# Exploring an antibody interface, step by step

The target is an argininosuccinate lyase C-terminal domain-containing protein from Pentapetalae, possibly just one domain of it: MGDHNSSQASYIHLVHHLIEECIVLNMGKEECMDALFKHANIKPIITSTVWKELEKENKEFFEAYERRREEIATEKETARIIQDLLSRTTI

The starting binder is an antibody Fv: VH: QVQLQQSGAELARPGASVKLSCKASGYTLTGGMMQWLKQRPGQGLEWIGAIFPLFDTEKFTQKFKDKATLTADKSSTTAYMQLSSLASEDSAVYYCARWEVLKDNFDYWGQGTTLTVSS VL: QAVVTQESALTTSPGETVTLTCRSSTGAVTTGNRVNWVQEKPDHLFTGLIGGTSNRAPGVPARFSGSLIGDKAALIITGAQTEDEAIYFCALSRSSLWVFGGGTKLTVL

Computed backbone of the complex, before any changes:
């Protein structure tokens, strides 16, 4: 019992690390919950809990991250619209 | 205390392959976001790539896509980089480094592995 | 692919302020590039100094600061010291990839 919480701390560190993999791959919370469940058999509620704690401790990081994800999504939609217009022009 | 221990120096001939290793110790998580870098003598750093073991996905600088293969042992804290079709320009010191996403810092660096390719 | 450009060499003196810059071939450097500054000392001793453009890593002296200046990232050393003689790399993140500059050799005379 001298190392109580050590296996819980190890598990939380694992979940934290896996969330970081998802963040580097530009995933949102829901995508991350699905990915960790599918690939690591981690219950979505656990992923959601750790994600929320990370947001709370790293507010500026997550605000910038979500802003960048929204910008990328808008850029992709604009590119899709332009591609569609060019395709119609060549028909 | 987190340490990144890289494998020892390698001497290879042109056309051969080598496999370099990077083991994290003092860390409870398995491998993952290990970054690989190259430094030729008197040159700057080049980022080679990283592997994302959860997704079995590799990301590379374009010039290394056909040169390097990255793997990781999900049950251990060891990452590997295999370099193929070795040539003289592959002679360099190779580093592993961990990039911590939320602190946005290359916080731990391996000691480097020297690869010498000579005929 | 993006090319990240740094001064090849700079010379300064103890007590002076020196600014190292980091430019991207693809356009202005932004906070989205998550600029990192890494110090290399002999023998291949690497230390992460700055991440996220301006955030000092724990234990890094306060004389090191990072910012964006115009279209470039900058590492500013306010009151340089002789032990600051090193090679300094900047790195930019794009699409889950890192691109490193060639490094700036700082000499402190």
């Amino acid at each position: 019992m001298g190392d109580h919480n050590s296996s819980q701390a190890s598990y939380i560190h694992l979940v934290h690390h896996l969330i970081e993999e998802c963040i580097v791959l530009n995933m949102g919370k829901e995508e991350c919950m699905d990915a960790l469940f599918k690939h690591a058999n981690i219950k979505p509620i656990i992923t959601s809990t750790v994600w929320k704690e990370l947001e709370k401790e790293n507010k500026e990081f997550f605000e910038a991250y979500e802003r960048r994800r929204e910008e990328i999504a808008t850029e992709k939609e604009t590119a899709r619209i332009i591609q569609d217009l060019l395709s119609r022009t060549t028909i | 205390q987190v340490q990144l221990q890289q494998s020892g120096a390698e001497l290879a001939r042109p056309g051969a392959s080598v496999k370099l290793s990077c083991k994290a110790s003092g860390y409870t998580l398995t491998g993952g976001m290990m970054q690989w870098l190259k430094q030729r003598p008197g040159q700057g750093l080049e980022w080679i790539g990283a592997i994302f073991p959860l997704f079995d996905t590799e990301k590379f600088t374009q010039k290394f896509k056909d040169k390097a293969t990255l793997t990781a042992d999900k049950s251990s804290t060891t990452a590997y980089m295999q370099l193929s079709s070795l040539a003289s320009e592959d002679s360099a010191v190779y580093y592993c480094a961990r990039w911590e996403v939320l602190k946005d810092n290359f916080d731990y660096w391996g000691q480097g592995t020297t690869l010498t390719v000579s005929s | 692919q993006a090319v990240v450009t740094q001064e090849s060499a700079l010379t300064t003196s103890p007590g002076e302020t020196v600014t190292l810059t980091c430019r991207s071939s693809t356009g202005a450097v932004t906070t989205g590039n998550r600029v990192n500054w890494v110090q290399e000392k002999p023998d291949h001793l690497f230390t992460g100094l700055i991440g996220g453009t301006s955030n000092r890593a724990p234990g890094v002296p306060a004389r090191f600061s990072g910012s964006l200046i115009g279209d470039k990232a900058a590492l500013i050393i306010t009151g340089a010291q002789t032990e600051d003689e090193a090679i300094y790399f900047c790195a930019l993140s794009r699409s889950s990839l890192w691109v490193f500059g060639g490094g700036t050799k700082l000499t402190v005379l």

The site is mostly helical. On the target, H17, E20 and E21 offer polar groups beside a largely hydrophobic stretch from C22 to L25, with L36 and H39 on one flank and F61 and F62 on another. The starting Fv engages it mainly through VH.

All structures and binding outcomes here come from computation, not experiment. Numbering runs sequentially along each chain, without an antibody numbering scheme. Binder residues are marked VH or VL, and each step is compared with the template, the best design so far.

## Step 1: VH L102

Swapping L to Y at position 102 of VH is predicted to weaken binding. The leucine, in CDR-H3, rests against target N58, F61 and F62, while the variant cannot be placed reliably. Tyrosine's rigid ring and hydroxyl may fit this patch poorly. The leucine stays.

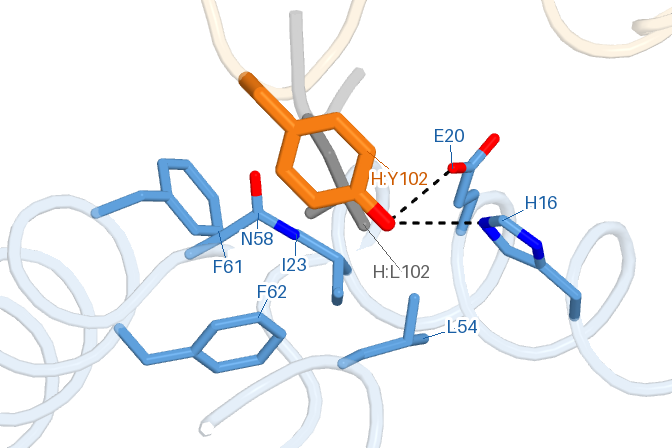
L to Y at VH 102 near target N58, F61 and F62, with the old side chain gray, the new one orange and target residues blue. Throughout, dashed lines are the polar contacts of just the one model drawn; a bond that most other predictions lack is treated as absent in the text.

## Step 2: VH F52 and V101

Two VH swaps, F to S at position 52 and V to Q at position 101, score far below the template. VH F52 covers target E21, V24 and L25, and VH V101 meets E20, I23 and V24. No dependable pose emerges for the variant. Both swaps remove hydrophobic cover from target V24, a plausible cost, though their shares cannot be separated.

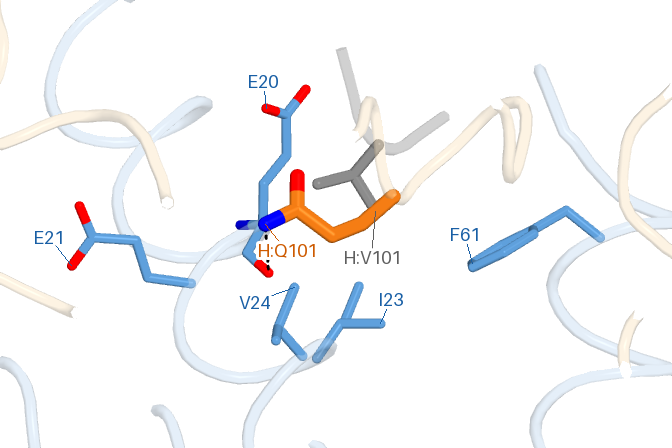
V to Q at VH 101, with target E20, I23 and V24.

## Step 3: VH L29

Changing L to R at position 29 of VH is predicted to strengthen binding. The CDR-H1 leucine lies against target H17, whereas arginine only grazes H17 and E20. Such light contact explains little, but a polar side chain may suit this edge of the site. VH R29 joins the template.

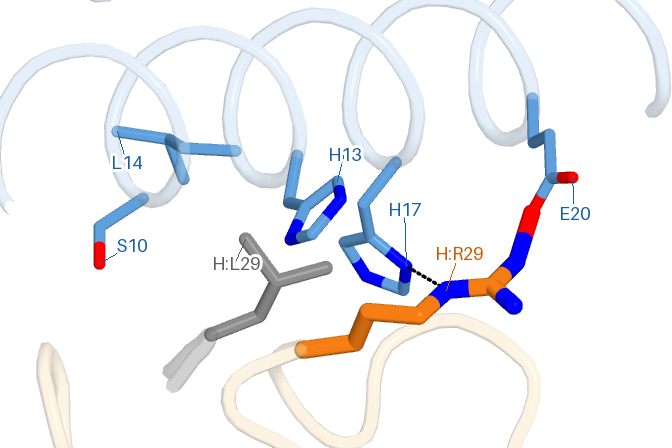
L to R at VH 29, with target H13, H17 and E20.

## Step 4: VH F55

The swap of F to W at position 55 of VH is predicted to destabilize the complex. This CDR-H2 phenylalanine sits among target C22, L25, M27, A35 and H39. Tryptophan trades M27 for L36, while VH L54 loses both L36 and its backbone hydrogen bond to target E21, and VH M33 loses E21 too. In this template, the larger ring seems to unsettle its neighbors. It is not kept.

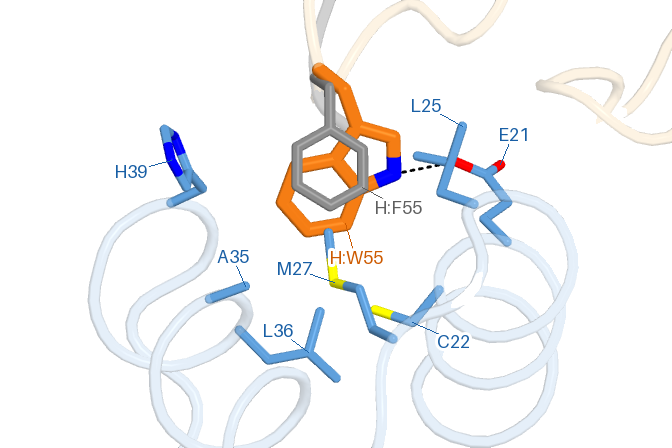
F to W at VH 55, with target C22, L25, M27, L36 and H39.

## Step 5: VH T30 and VL R94

Pairing T to S at position 30 of VH with R to P at position 94 of VL leaves predicted binding about the same. VH T30's backbone hydrogen bond to target H17 fades to a faint contact, and VL S96 loses its bond to the backbone of target V24. VL P94 gains a backbone hydrogen bond to target R68, where the arginine had no lasting partner. These changes may offset each other, and the template stands.

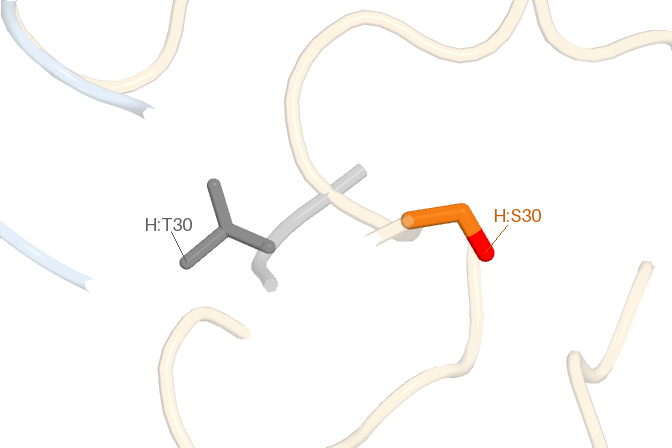
T to S at VH 30, with the old binder laid onto the new pose and no target residue close enough to draw.

## Step 6: VH G32 and F52

Together, G to W at position 32 and F to Y at position 52 of VH are predicted to weaken binding sharply. The glycine skims target H17 and E21, and the phenylalanine covers E21, V24 and L25. The variant's placement is uncertain. Tryptophan may find no room, or tyrosine's hydroxyl may be buried without a partner. Both swaps are dropped.

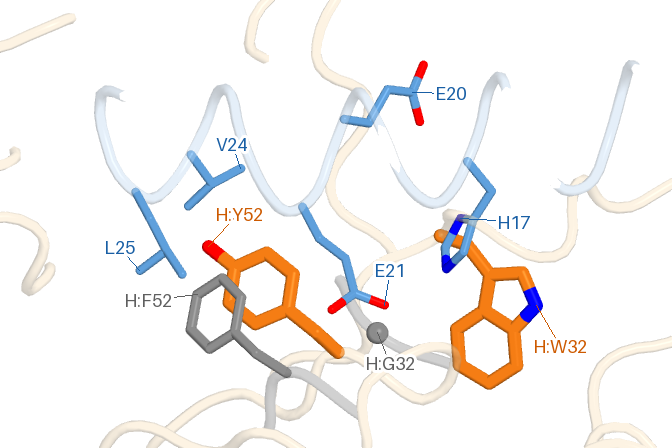
G to W at VH 32 and F to Y at VH 52, laid onto the template's pose near target H17, E21 and V24.

## Step 7: VL N55

With N to Y at position 55 of VL, the design scores level with the template. The CDR-L2 asparagine has no consistent target contact, and tyrosine merely brushes target A64. The position is probably too peripheral to matter much, and asparagine remains.

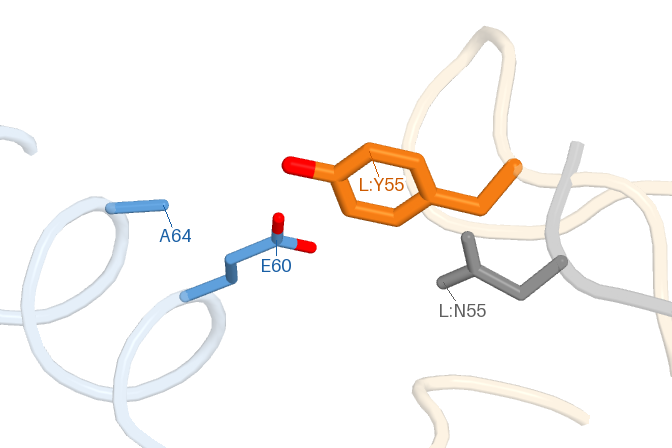
N to Y at VL 55, with target E60 and A64.

## Step 8: VH F55

Replacing F with V at position 55 of VH is predicted to destabilize the complex greatly. Phenylalanine spans target C22, L25, M27, A35 and H39, but the variant adopts a different pose, with valine against target A79, I82 and Q83. Although hydrophobic, valine is probably too short to fill the original pocket. The template is unchanged.

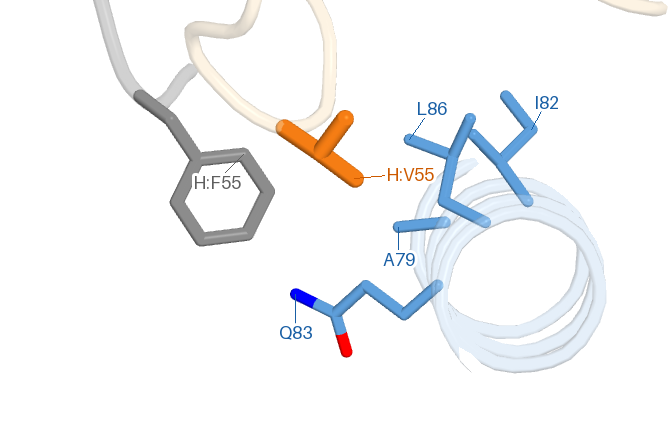
F to V at VH 55 near target A79, I82 and Q83, with the old binder laid onto the new pose.

## Step 9: VH G32 and F55

A variant with G to A at position 32 and F to H at position 55 of VH falls far below the template. No trustworthy pose is found. Even a methyl group might crowd target H17 and E21, while histidine may be too polar for the pocket around target L25 and M27. Either could be responsible, and neither is kept.

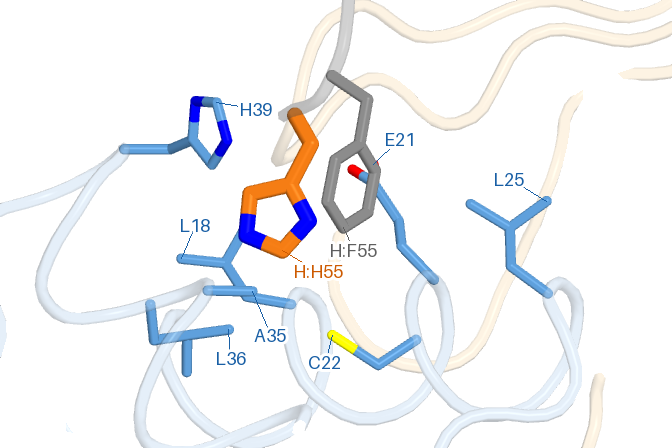
F to H at VH 55, laid onto the template's pose near target C22, L25 and H39.

## Step 10: VH R29

Swapping R to Q at position 29 of VH makes little difference to predicted binding. Arginine's light contacts with target H17 and E20 give way to similarly light ones with S10, H13 and H17. This suggests that polarity matters more here than positive charge. Arginine stays.

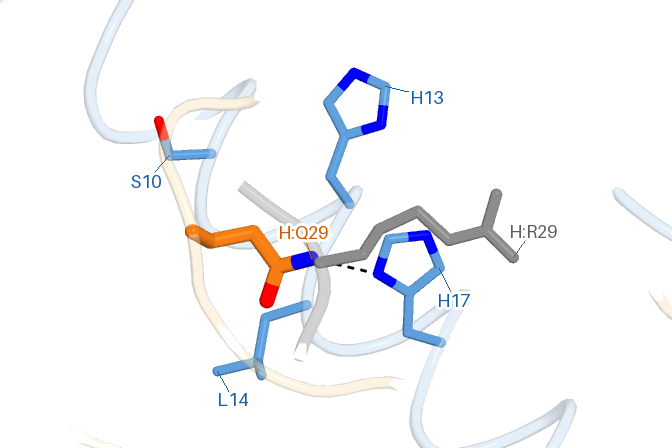
R to Q at VH 29 near target S10, H13 and H17, with the old binder laid onto the new pose.

## Step 11: VH T30 and G32

The VH combination of T to I at position 30 and G to S at position 32 is predicted to weaken binding. VH T30's backbone hydrogen bond to target H17 disappears, and isoleucine finds no regular partner. Serine presses against target E21, which glycine only skims, and VH F55 now reaches E21 too. The extra contact may not repay a disturbed CDR-H1, and the pair is set aside.

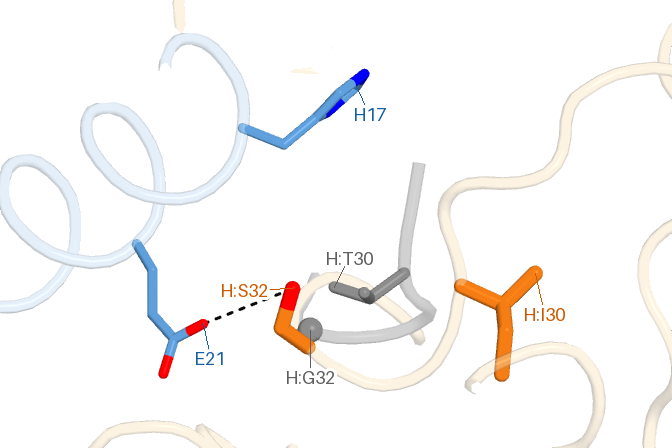
T to I at VH 30 and G to S at VH 32, with target H17 and E21.

## Step 12: VH P53

Changing P to T at position 53 of VH is predicted to stabilize the complex. The CDR-H2 proline hardly reaches target E21, whereas threonine hydrogen-bonds to it through both backbone and side chain. Proline has no backbone NH, so the swap supplies that donor along with a hydroxyl, both well suited to a carboxylate. These bonds likely outweigh VH F55's lost contact with target C22. VH T53 enters the template.

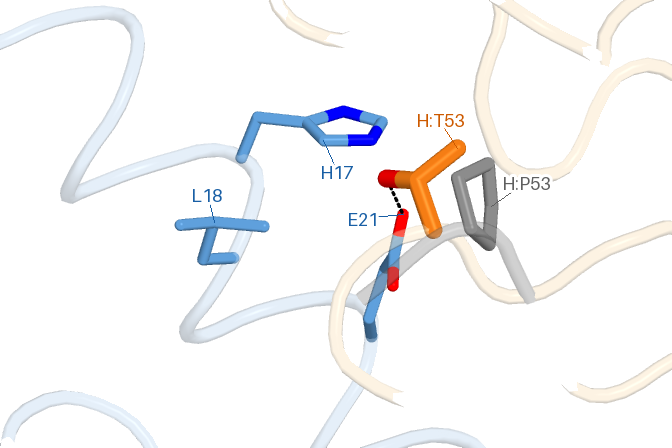
P to T at VH 53, with target H17, L18 and E21.

## Step 13: VH F55 and L102

Combining F to W at position 55 with L to I at position 102 of VH scores above the template. The pose shifts. Tryptophan keeps target L25, M27 and H39, exchanges A35 for C22, and hydrogen-bonds to H39. Isoleucine retains target N58, F61 and F62 and adds target E20, I23 and L54.

Elsewhere, the VH G32 backbone gains hydrogen bonds to target H17 and E20, and VH T53 bonds to H17. VH R29 loses the hydrogen bond to target H16 and salt bridge to E20 that it makes in the template, and VH M33 leaves E20.

Tryptophan alone scores below its template in step 4, so its effect may depend on VH T53 or I102, or isoleucine may supply the gain. Both swaps carry forward.

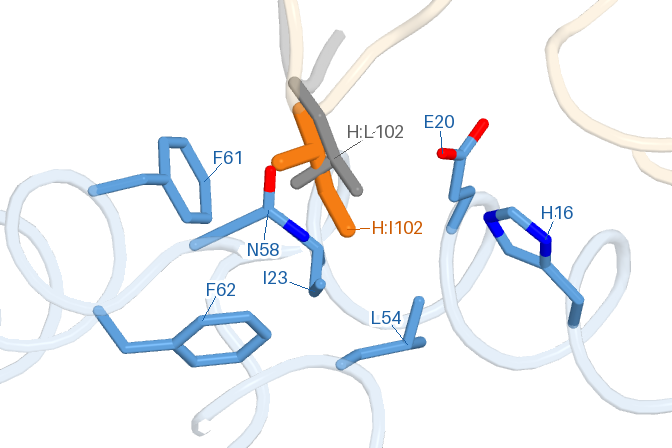
L to I at VH 102, with target I23, L54, N58, F61 and F62.

## Step 14: VH L54

Swapping L to F at position 54 of VH is predicted to destabilize the complex. Like leucine, phenylalanine contacts target L18, L36 and H39 and bonds to E21 through its backbone, but it trades A35 for A40 and the pose moves. VH M33 exchanges target V24 for H17 and E20, and VH W55 bonds to the backbone of target E21. Meanwhile, VH G32 loses its bond to target H17 and VH F52 loses L25. The ring may be too bulky, so leucine is retained.

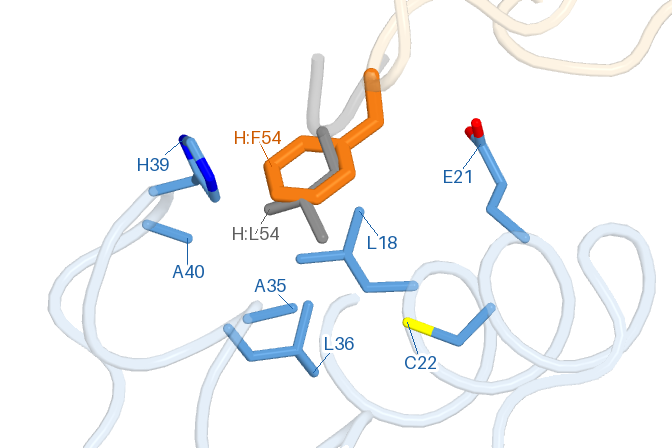
L to F at VH 54, with target L18, L36, H39 and A40.

## Step 15: VH T53 and W55

Reverting T to P at position 53 and W to F at position 55 of VH scores below the template. Proline forfeits threonine's hydrogen bonds to target H17 and E21. Phenylalanine adds contact with target E21 and A35 but cannot make tryptophan's bond to H39. VH L54 loses target A35, while VH I102 gains a backbone bond to E20. Losing threonine is a likely cost, given step 12, but tryptophan's contribution remains unresolved. The template keeps both.

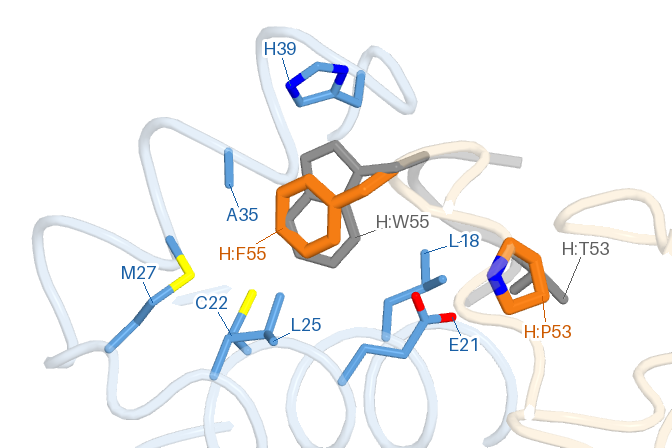
T to P at VH 53 and W to F at VH 55, with target E21, L25 and H39.

## Step 16: VH L54

Predicted binding weakens greatly with L to N at position 54 of VH. Leucine nestles among target L18, A35, L36 and H39, while the variant has no well-defined pose. Asparagine is close in size, so burying its polar amide is the probable problem. Leucine stays.

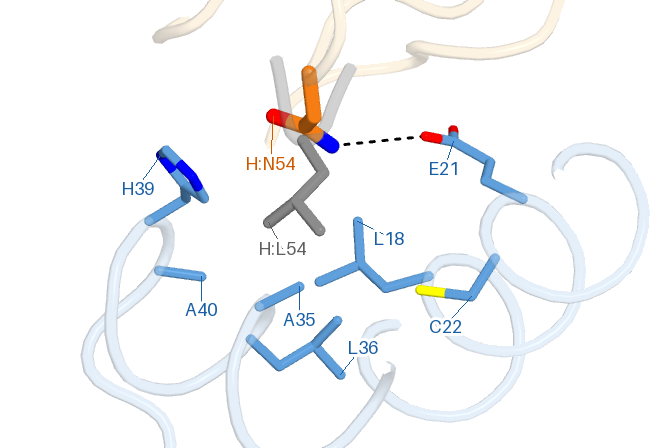
L to N at VH 54, with target L18, A35, L36 and H39.

## Step 17: VH T30 and G32

Making T to S at position 30 and G to L at position 32 of VH is predicted to destabilize the complex severely. In the template, VH T30 leans on target H13 and the VH G32 backbone bonds to H17 and E20. The variant cannot be positioned with confidence. Since the serine swap is tolerated in step 5, albeit in another context, crowding by leucine is the likelier cause. Neither is adopted.

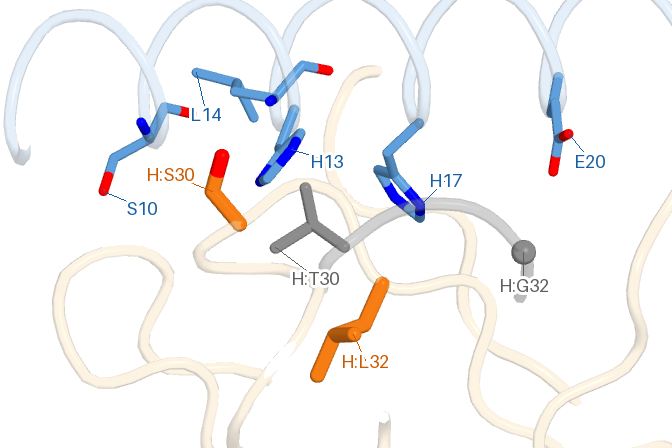
T to S at VH 30 and G to L at VH 32, laid onto the template's pose near target H13, H17 and E20.

## The resulting design

The best design comes from step 13: VH: QVQLQQSGAELARPGASVKLSCKASGYTRTGGMMQWLKQRPGQGLEWIGAIFTLWDTEKFTQKFKDKATLTADKSSTTAYMQLSSLASEDSAVYYCARWEVIKDNFDYWGQGTTLTVSS VL: QAVVTQESALTTSPGETVTLTCRSSTGAVTTGNRVNWVQEKPDHLFTGLIGGTSNRAPGVPARFSGSLIGDKAALIITGAQTEDEAIYFCALSRSSLWVFGGGTKLTVL

It carries VH R29, T53, W55 and I102, with VL unchanged. It scores far above the starting Fv, and its interface is predicted with confidence.

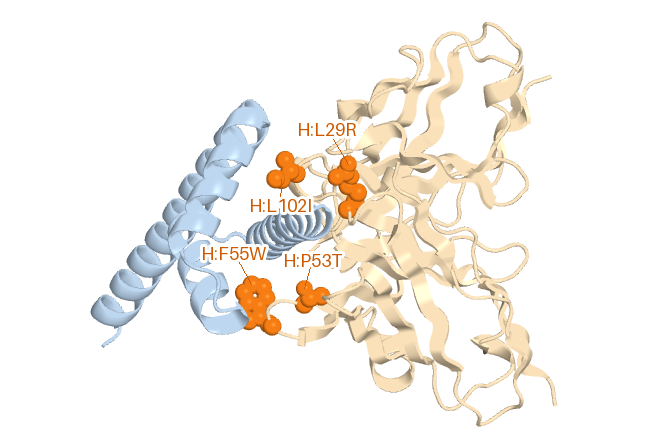
The final complex, with the target pale blue, the binder pale orange and side chains that differ from the start as orange spheres.

## What this target wants

The predictions favor hydrogen-bond partners for target H17, E20 and E21, surrounded by well-fitted hydrophobic side chains. Threonine at VH 53 is the clearest example of such a partner. Glycine at VH 32 appears to let the backbone approach closely; every variant replacing it scores lower, though each includes another swap. A polar residue suits VH 29.

Among the hydrophobic positions, the predictions favor leucine at VH 54, against target L18 and L36, and a large aromatic at VH 55, against L25, M27 and H39. Tryptophan there succeeds only alongside VH T53 and I102. VH 102 favors a branched aliphatic side chain against target F61 and F62. VH F52 and V101 cover target V24 and seem worth preserving, though neither is tested alone.

The predictions argue against phenylalanine or asparagine at VH 54, valine at VH 55, tyrosine at VH 102, and added bulk at VH 32.